Stepwise editing of a minibinder against the MGS-like domain of carbamoyl phosphate synthase

The surface covered by the binder was a hydrophobic patch, formed by a helix and a neighbouring strand and bordered by charged and polar side chains. It lay on the MGS-like domain of the carbamoyl phosphate synthase large chain from Sulfurisphaera tokodaii. All structures and outcomes described here were computed, and none was measured in an experiment.

Target sequence: NKIPNKEGIALVYGTTNVEYLKIAAKNLIDYGITVYTLSEASIGIEEKSINDIIELIKNRKVEIVVTDGYLKHIDYEVRRIAVDYNIPIILNGRLGAEVTRAFSHPNVTYYEISEYGAGI

Starting sequence of the 70-residue minibinder: SSDESSGEAFLEFANFIDKNKSKSVSKKTRKALIKSAKDAAKAPPKKKMKKTRKFLKNLTKYNKELFNSQ

Here is the predicted structure of the unmutated complex.
Amino acid sequence: NKIPNKEGIALVYGTTNVEYLKIAAKNLIDYGITVYTLSEASIGIEEKSINDIIELIKNRKVEIVVTDGYLKHIDYEVRRIAVDYNIPIILNGRLGAEVTRAFSHPNVTYYEISEYGAGI
Amino acid sequence: SSDESSGEAFLEFANFIDKNKSKSVSKKTRKALIKSAKDAAKAPPKKKMKKTRKFLKNLTKYNKELFNSQ
């Protein structure tokens, strides 16, 4: 029954499926976890640079990463360190919204947007 | 209720993984990810969080195998 630790943070960033990414971020905020985006691919919430995020990951502060999978170089850097530190990373905006909805609002019904993401 | 969410994103993801069998990921890891996605999609509201947590654990292992095979 454990979900992302509220004392940690979540990272949500991307440029293509921003509406799904904003939904994921709102779900995480409603759950009570601190959410940042990347300055390099901001969804319009509090920003951190990629270097700051790398340090947060190394310090075991990041619990989950959600992005839309359209930013080759940024996604590669974030994926590599998330994998090294066993952090869940979702590269599909719609899936990210669904996952975070299940954590933050387990009894609330949502309709899915039909747009396809570029997940793994 | 969350029963009406249908879990469509989970099922579409499971289908995508099943159709795009990476040689870098073991069959065991791929099948576990698919199963946990389907379980999360159809989980009743009281179990949805637990099943989604298991999905995330399997996704992390899947990504580890996929990325580190390079």

At the outset, binder helix 1 placed A9, F10 and F13 around target L95, and its E12 formed a salt bridge with target R94. Helix 3 laid M49, T52, F55 and L56 across target I90, L95, V99, A102 and F103, then continued towards target N86, V83 and R80. Each step was made on, and compared with, the best design so far, termed the parent.

Step 1 combined F16Y and T52Y, and the model suggested that they lowered affinity. Position 16 made no lasting contact before or after. In helix 3, T52 had rested against target V99, A102 and F103, whereas tyrosine lost F103. The binder shifted, and its F55, L56 and K64 also lost contacts. The ring may have been too bulky for this site, although F16Y could have contributed. The parent was retained.

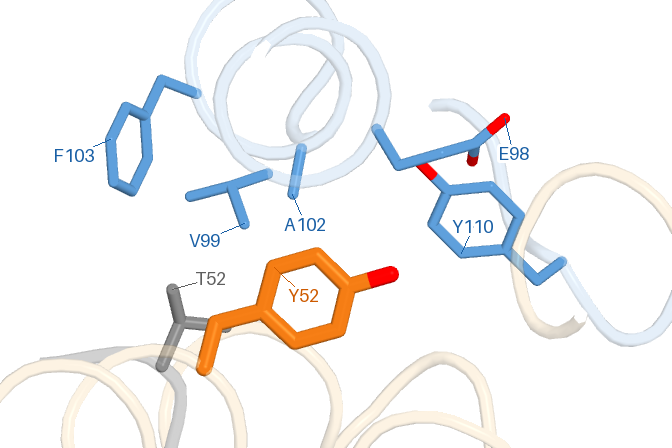
Binder edit T52Y, with the old side chain in gray, the new one in orange and target residues, including V99, A102 and F103, in blue. The close-ups each come from a single predicted structure, whose polar contacts are dashed; the text goes by what most predictions agree on, which may be fewer bonds.

Carrying L59F and N63V in step 2, the binder was predicted to be far weaker than the parent. In helix 3, L59 had grazed target I89 and I90, while N63 had hydrogen-bonded to the I89 backbone. The variant could not be placed reliably on the target. A valine side chain cannot form that bond, which offered one possible explanation. Neither edit was kept.

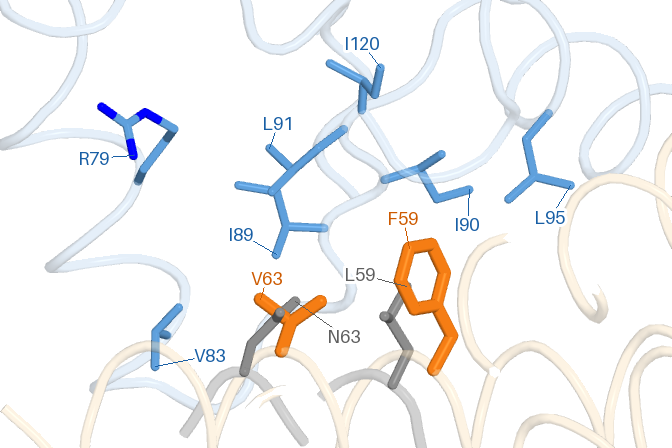
Binder edits L59F and N63V near target V83, I89, I90 and L91.

In step 3, the predicted grip of the D3Y and K48R variant tightened. D3, in the N-terminal loop, had no stable partner, but tyrosine lay against target R101. In helix 3, arginine settled onto target A102, which lysine had only brushed. Both edits offered more surface for packing and the pose moved, so neither could be credited alone. This variant became the parent.

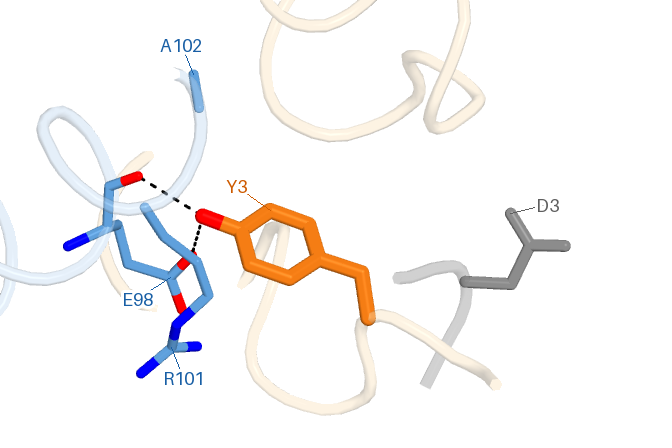
Binder edit D3Y near target E98, R101 and A102, with the old binder overlaid on the new pose.

Step 4 introduced F13W and L56F, which left modelled affinity much lower. In helix 1, W13 kept target L95 and added N92. In helix 3, L56 had nestled among target I64, P88, I90, V99 and F103; phenylalanine lost F103 and reached K2 as the binder shifted. The larger side chains may have disturbed a close fit, and both were discarded.

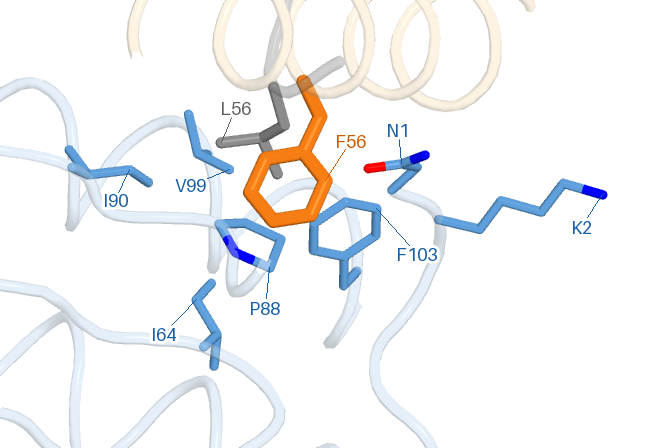
Binder edit L56F among target K2, I64, P88, I90, V99 and F103.

With R53W and L56F in step 5, the design was expected to bind far more weakly. Position 53, in helix 3, left target Y116 for K2, I3, P4 and P88 and hydrogen-bonded to the K2 backbone. F56 kept the partners of leucine, but the pose changed and binder F55 lost target V99. New contacts at the rim apparently did not compensate for altered central packing. The parent stood.

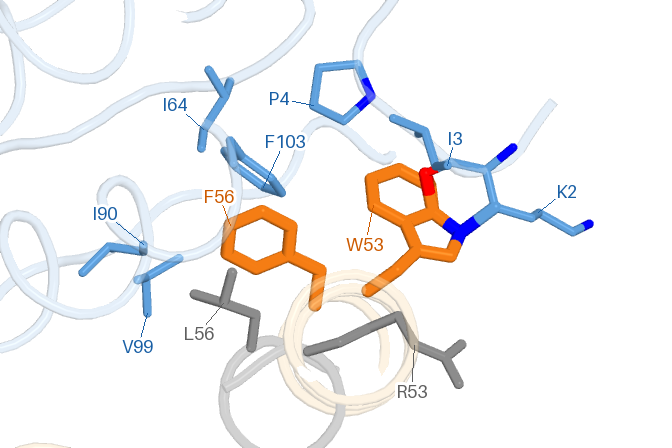
Binder edits R53W and L56F near target K2, I3, P4, I90 and F103.

In step 6, the computed grip of the Y3D and R48M variant neither tightened nor loosened. Restoring aspartate removed the contact with target R101, while methionine lay on target A102 as arginine had. Y3 thus seemed dispensable, at least alongside M48, and position 48 may have needed a long side chain more than a charge. The edits were not adopted.

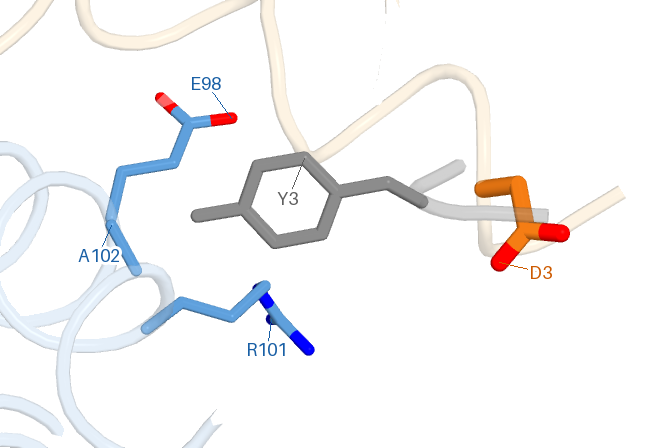
Binder edit Y3D beside target E98, R101 and A102.

Step 7 paired A9P with T52V, and the model indicated higher affinity. P9, early in helix 1 where proline is often tolerated, retained target R94, L95 and E98. V52 kept target V99 and A102 and added F103, plausibly because replacing a hydroxyl with a methyl suited this nonpolar patch. As the pose adjusted, binder Y3 reached target I23 and binder S5 leaned on target R101. Both edits were carried forward, their separate shares unknown.

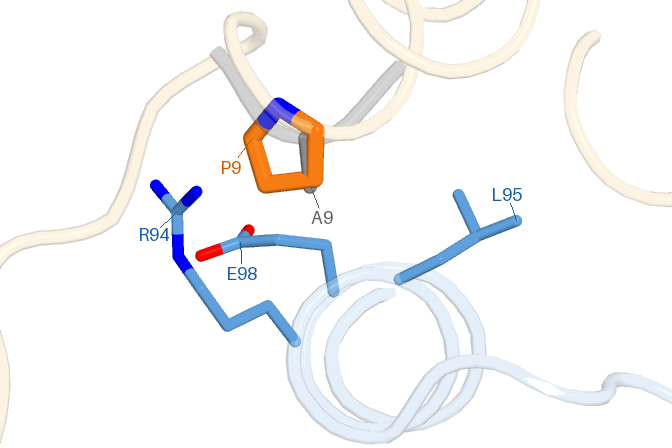
Binder edit A9P beside target R94, L95 and E98.

Carrying S6P in step 8, the binder was predicted to be weaker. The backbone of loop residue S6 had hydrogen-bonded to target E98. Proline, which has no amide hydrogen, lost that bond and touched target Y110 instead. Binder S5 also released E98, and Y3 left target I23 and R101. A new salt bridge from binder E4 to target R94 seemingly could not offset the disturbed loop, and serine was kept.

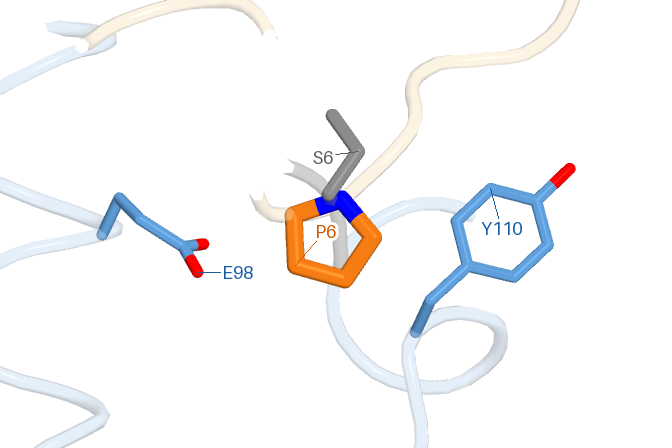
Binder edit S6P near target E98 and Y110, with the old binder overlaid on the new pose.

In step 9, the modelled grip of the S6R and P45E variant loosened. Position 45, in helix 3, had no steady partner in either form. R6 lay against target E98 and R101 without the former backbone bond, and binder S5 lost its hydrogen bonds to both. Repulsion between the arginines may have displaced the loop. Both edits were dropped.

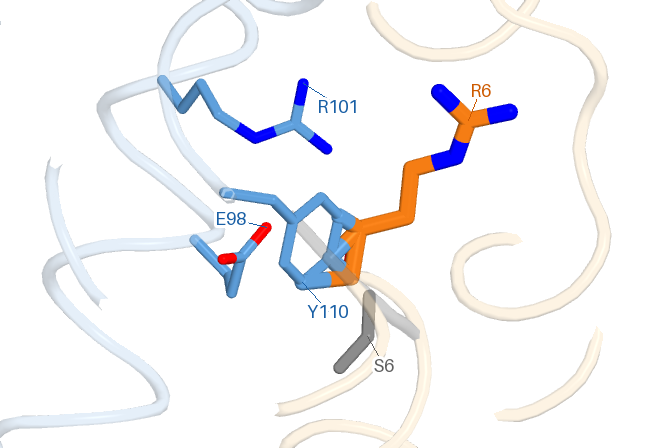
Binder edit S6R near target E98, R101 and Y110, with the old binder overlaid on the new pose.

Step 10 made the single edit E8Y, which left predicted affinity about where it was. This helix 1 position exchanged a salt bridge with target R94 for packing against target G117, while binder R53 picked up target Y31 and F103. The loss and gains may have balanced, and the parent was unchanged.

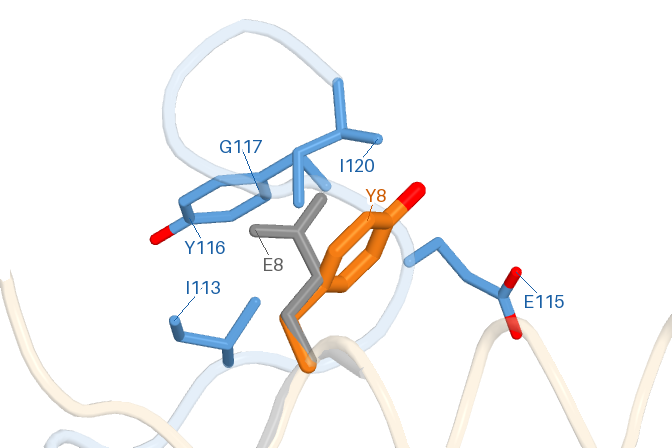
Binder edit E8Y near target Y116 and G117, with the old binder overlaid on the new pose.

With R53A in step 11, the design was expected to bind more strongly. Arginine had no persistent contact in this parent, and alanine only skimmed target N1, K2, I3 and F103, while binder F67 lost target Y76. These contacts did not explain the gain. Alanine may have favoured the helix or removed an awkward charge near target K2. The variant became the parent.

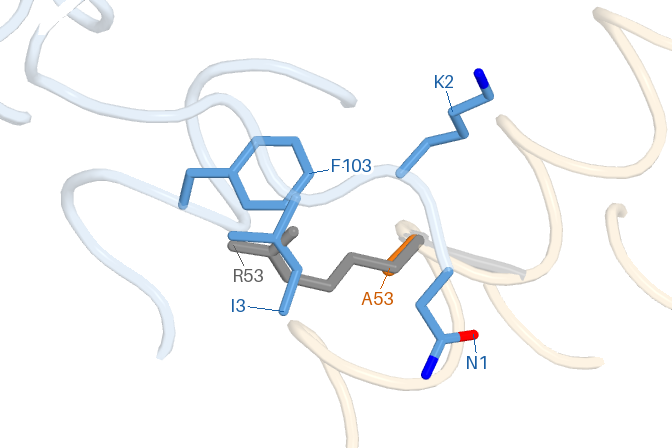
Binder edit R53A near target N1, K2, I3 and F103, with the old binder overlaid on the new pose.

In step 12, the predicted grip of the A53M and L56F variant loosened sharply. Methionine pressed against the residues that alanine had skimmed, and position 56 traded target K2 for I64. L56F had now accompanied large losses with different companion edits, suggesting that the pocket preferred leucine, although it had not been tested alone. Neither edit was retained.

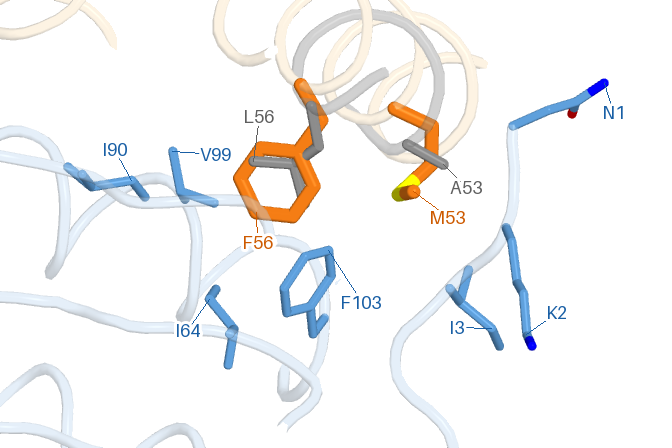
Binder edits A53M and L56F near target K2, I3, I64, I90 and F103.

Step 13 introduced E12A, and the model suggested essentially unchanged affinity. Alanine gave up the salt bridge from helix 1 to target R94 and found no replacement. The bridge appeared to add little, perhaps because binder E8 also paired with R94. The parent was kept.

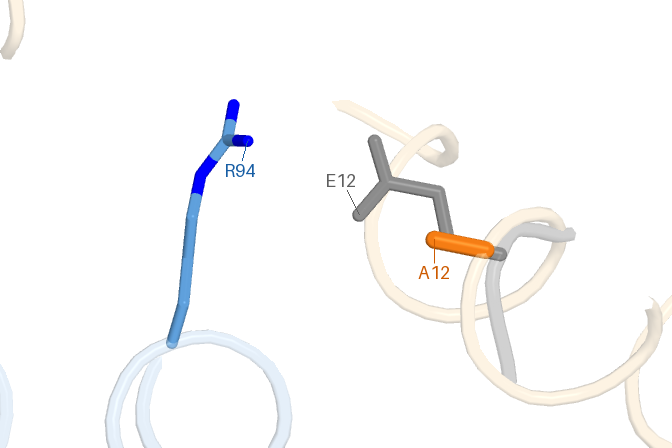
Binder edit E12A beside target R94.

Carrying V52P and N68Y in step 14, the binder was computed to be far weaker. P52 kept target A102 and F103 but lost V99. Near the end of helix 3, position 68 exchanged a hydrogen bond to target R80 for one to D84 and contact with V83. Proline within a helix interrupts backbone hydrogen bonding, making it the likelier, though unproven, cause. Both edits were discarded.

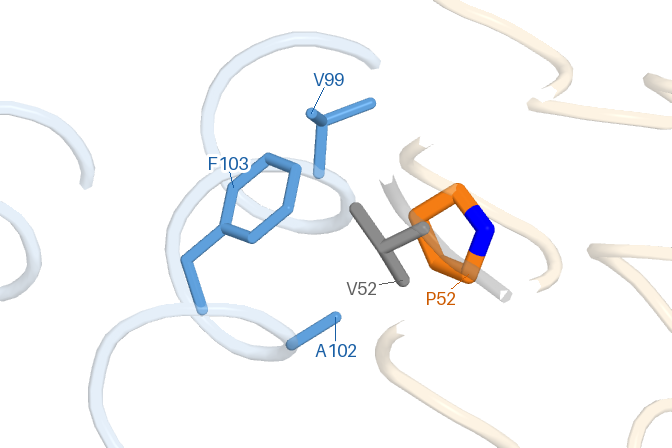
Binder edit V52P beside target V99, A102 and F103.

In step 15, the modelled grip of the V52A and L59Y variant slackened. Alanine lost target V99 and scarcely reached A102 and F103. Y59 stayed on target I90 and added a hydrogen bond to the target L91 backbone. Thinner packing at position 52 or the cost of burying a hydroxyl could have been responsible. The parent remained.

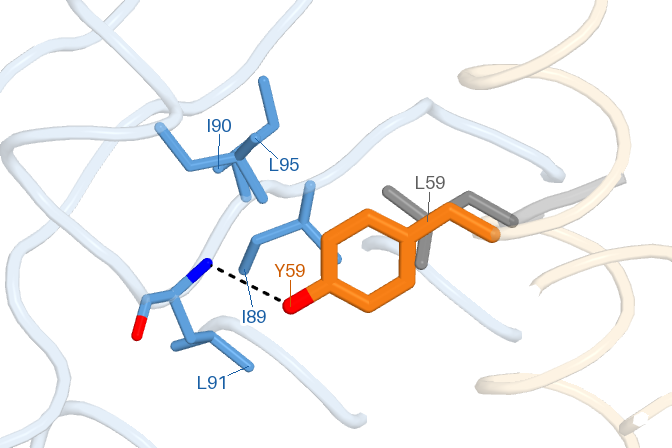
Binder edit L59Y near target I89, I90, L91 and L95.

Step 16 combined A41L and L56D, leaving predicted affinity far lower. A41, in helix 2, had only brushed target Y110, whereas L56 had sat among target K2, P88, I90, V99 and F103. No dependable bound arrangement emerged. A charge in that largely hydrophobic pocket was probably costly, though L41 might also have disturbed the fold. Neither edit was kept.

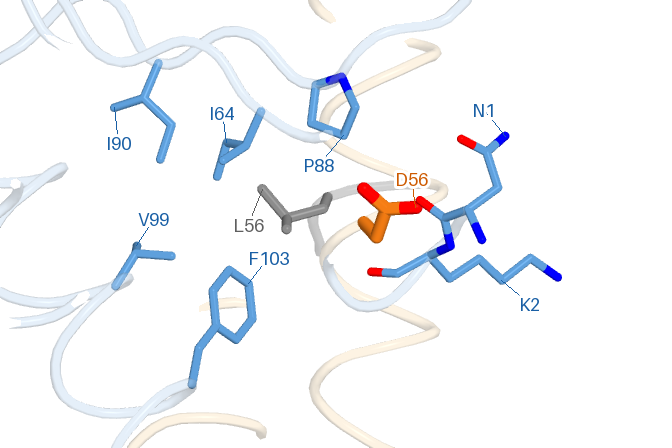
Binder edit L56D among target P88, I90, V99 and F103.

With S2L in step 17, the design was expected to bind about as well as the parent. Serine in the N-terminal loop had made no lasting contact, while leucine reached target E19, Y20 and I23. Packing by a presumably mobile chain end seemed to bring little benefit, and the edit was not adopted.

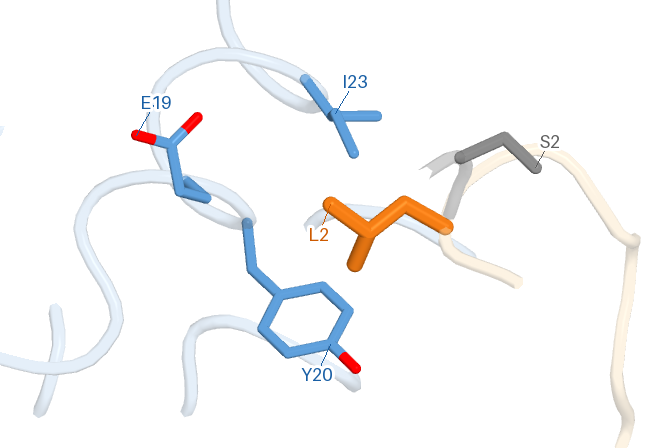
Binder edit S2L near target E19, Y20 and I23, with the old binder overlaid on the new pose.

In step 18, the predicted grip of the L59F variant was neither tighter nor looser. Phenylalanine lay on target I90 as leucine had, and binder N63 and F67 gained target R79 and Y76, respectively. This tolerance pointed to N63V, or the combination, as the problem in step 2, although the parent had since changed. Leucine was retained.

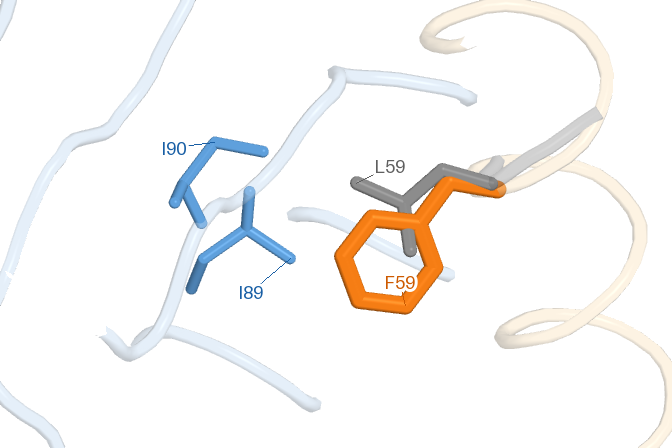
Binder edit L59F beside target I89 and I90.

The best design overall arose in step 11 and carried D3Y, A9P, K48R, T52V and R53A. It was predicted to bind far better than the starting design, with a confidently modelled interface.

Final sequence: SSYESSGEPFLEFANFIDKNKSKSVSKKTRKALIKSAKDAAKAPPKKRMKKVAKFLKNLTKYNKELFNSQ

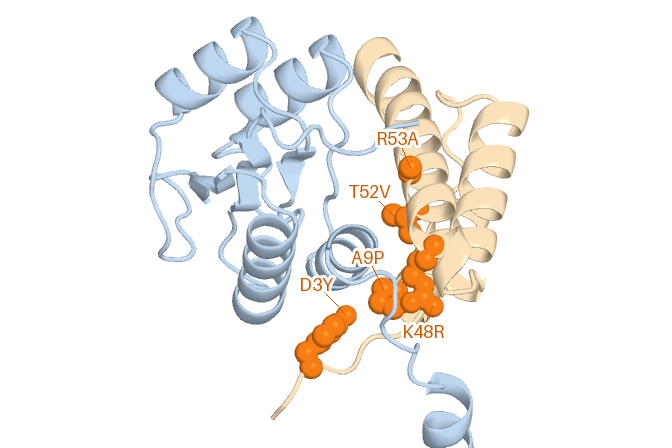
The whole final complex, with the target in pale blue, the binder in pale orange and the side chains that differ from the start as orange spheres.

Taken together, the predictions favoured a closely fitted hydrophobic centre. This meant leucine at binder position 56 against target P88, I90, V99 and F103, and valine at 52 against target V99, A102 and F103, with binder P9, F10, F13 and F55 covering target L95. Position 59 accepted leucine or phenylalanine, position 53 did best as alanine, and a long side chain at 48 suited target A102. Variants with phenylalanine or aspartate at 56, or with tyrosine, proline or alanine at 52, all fared worse, although each carried a second edit.

Around that centre, the predictions favoured preserving the hydrogen bonds from binder S5 and S6 to target E98 and, less certainly, from binder N63 to the target I89 backbone. They argued against proline at position 6 and probably against a positive charge there, beside target R101. Either salt bridge to target R94 could be given up individually, and extra bulk at the rim often added contacts without improving predicted binding.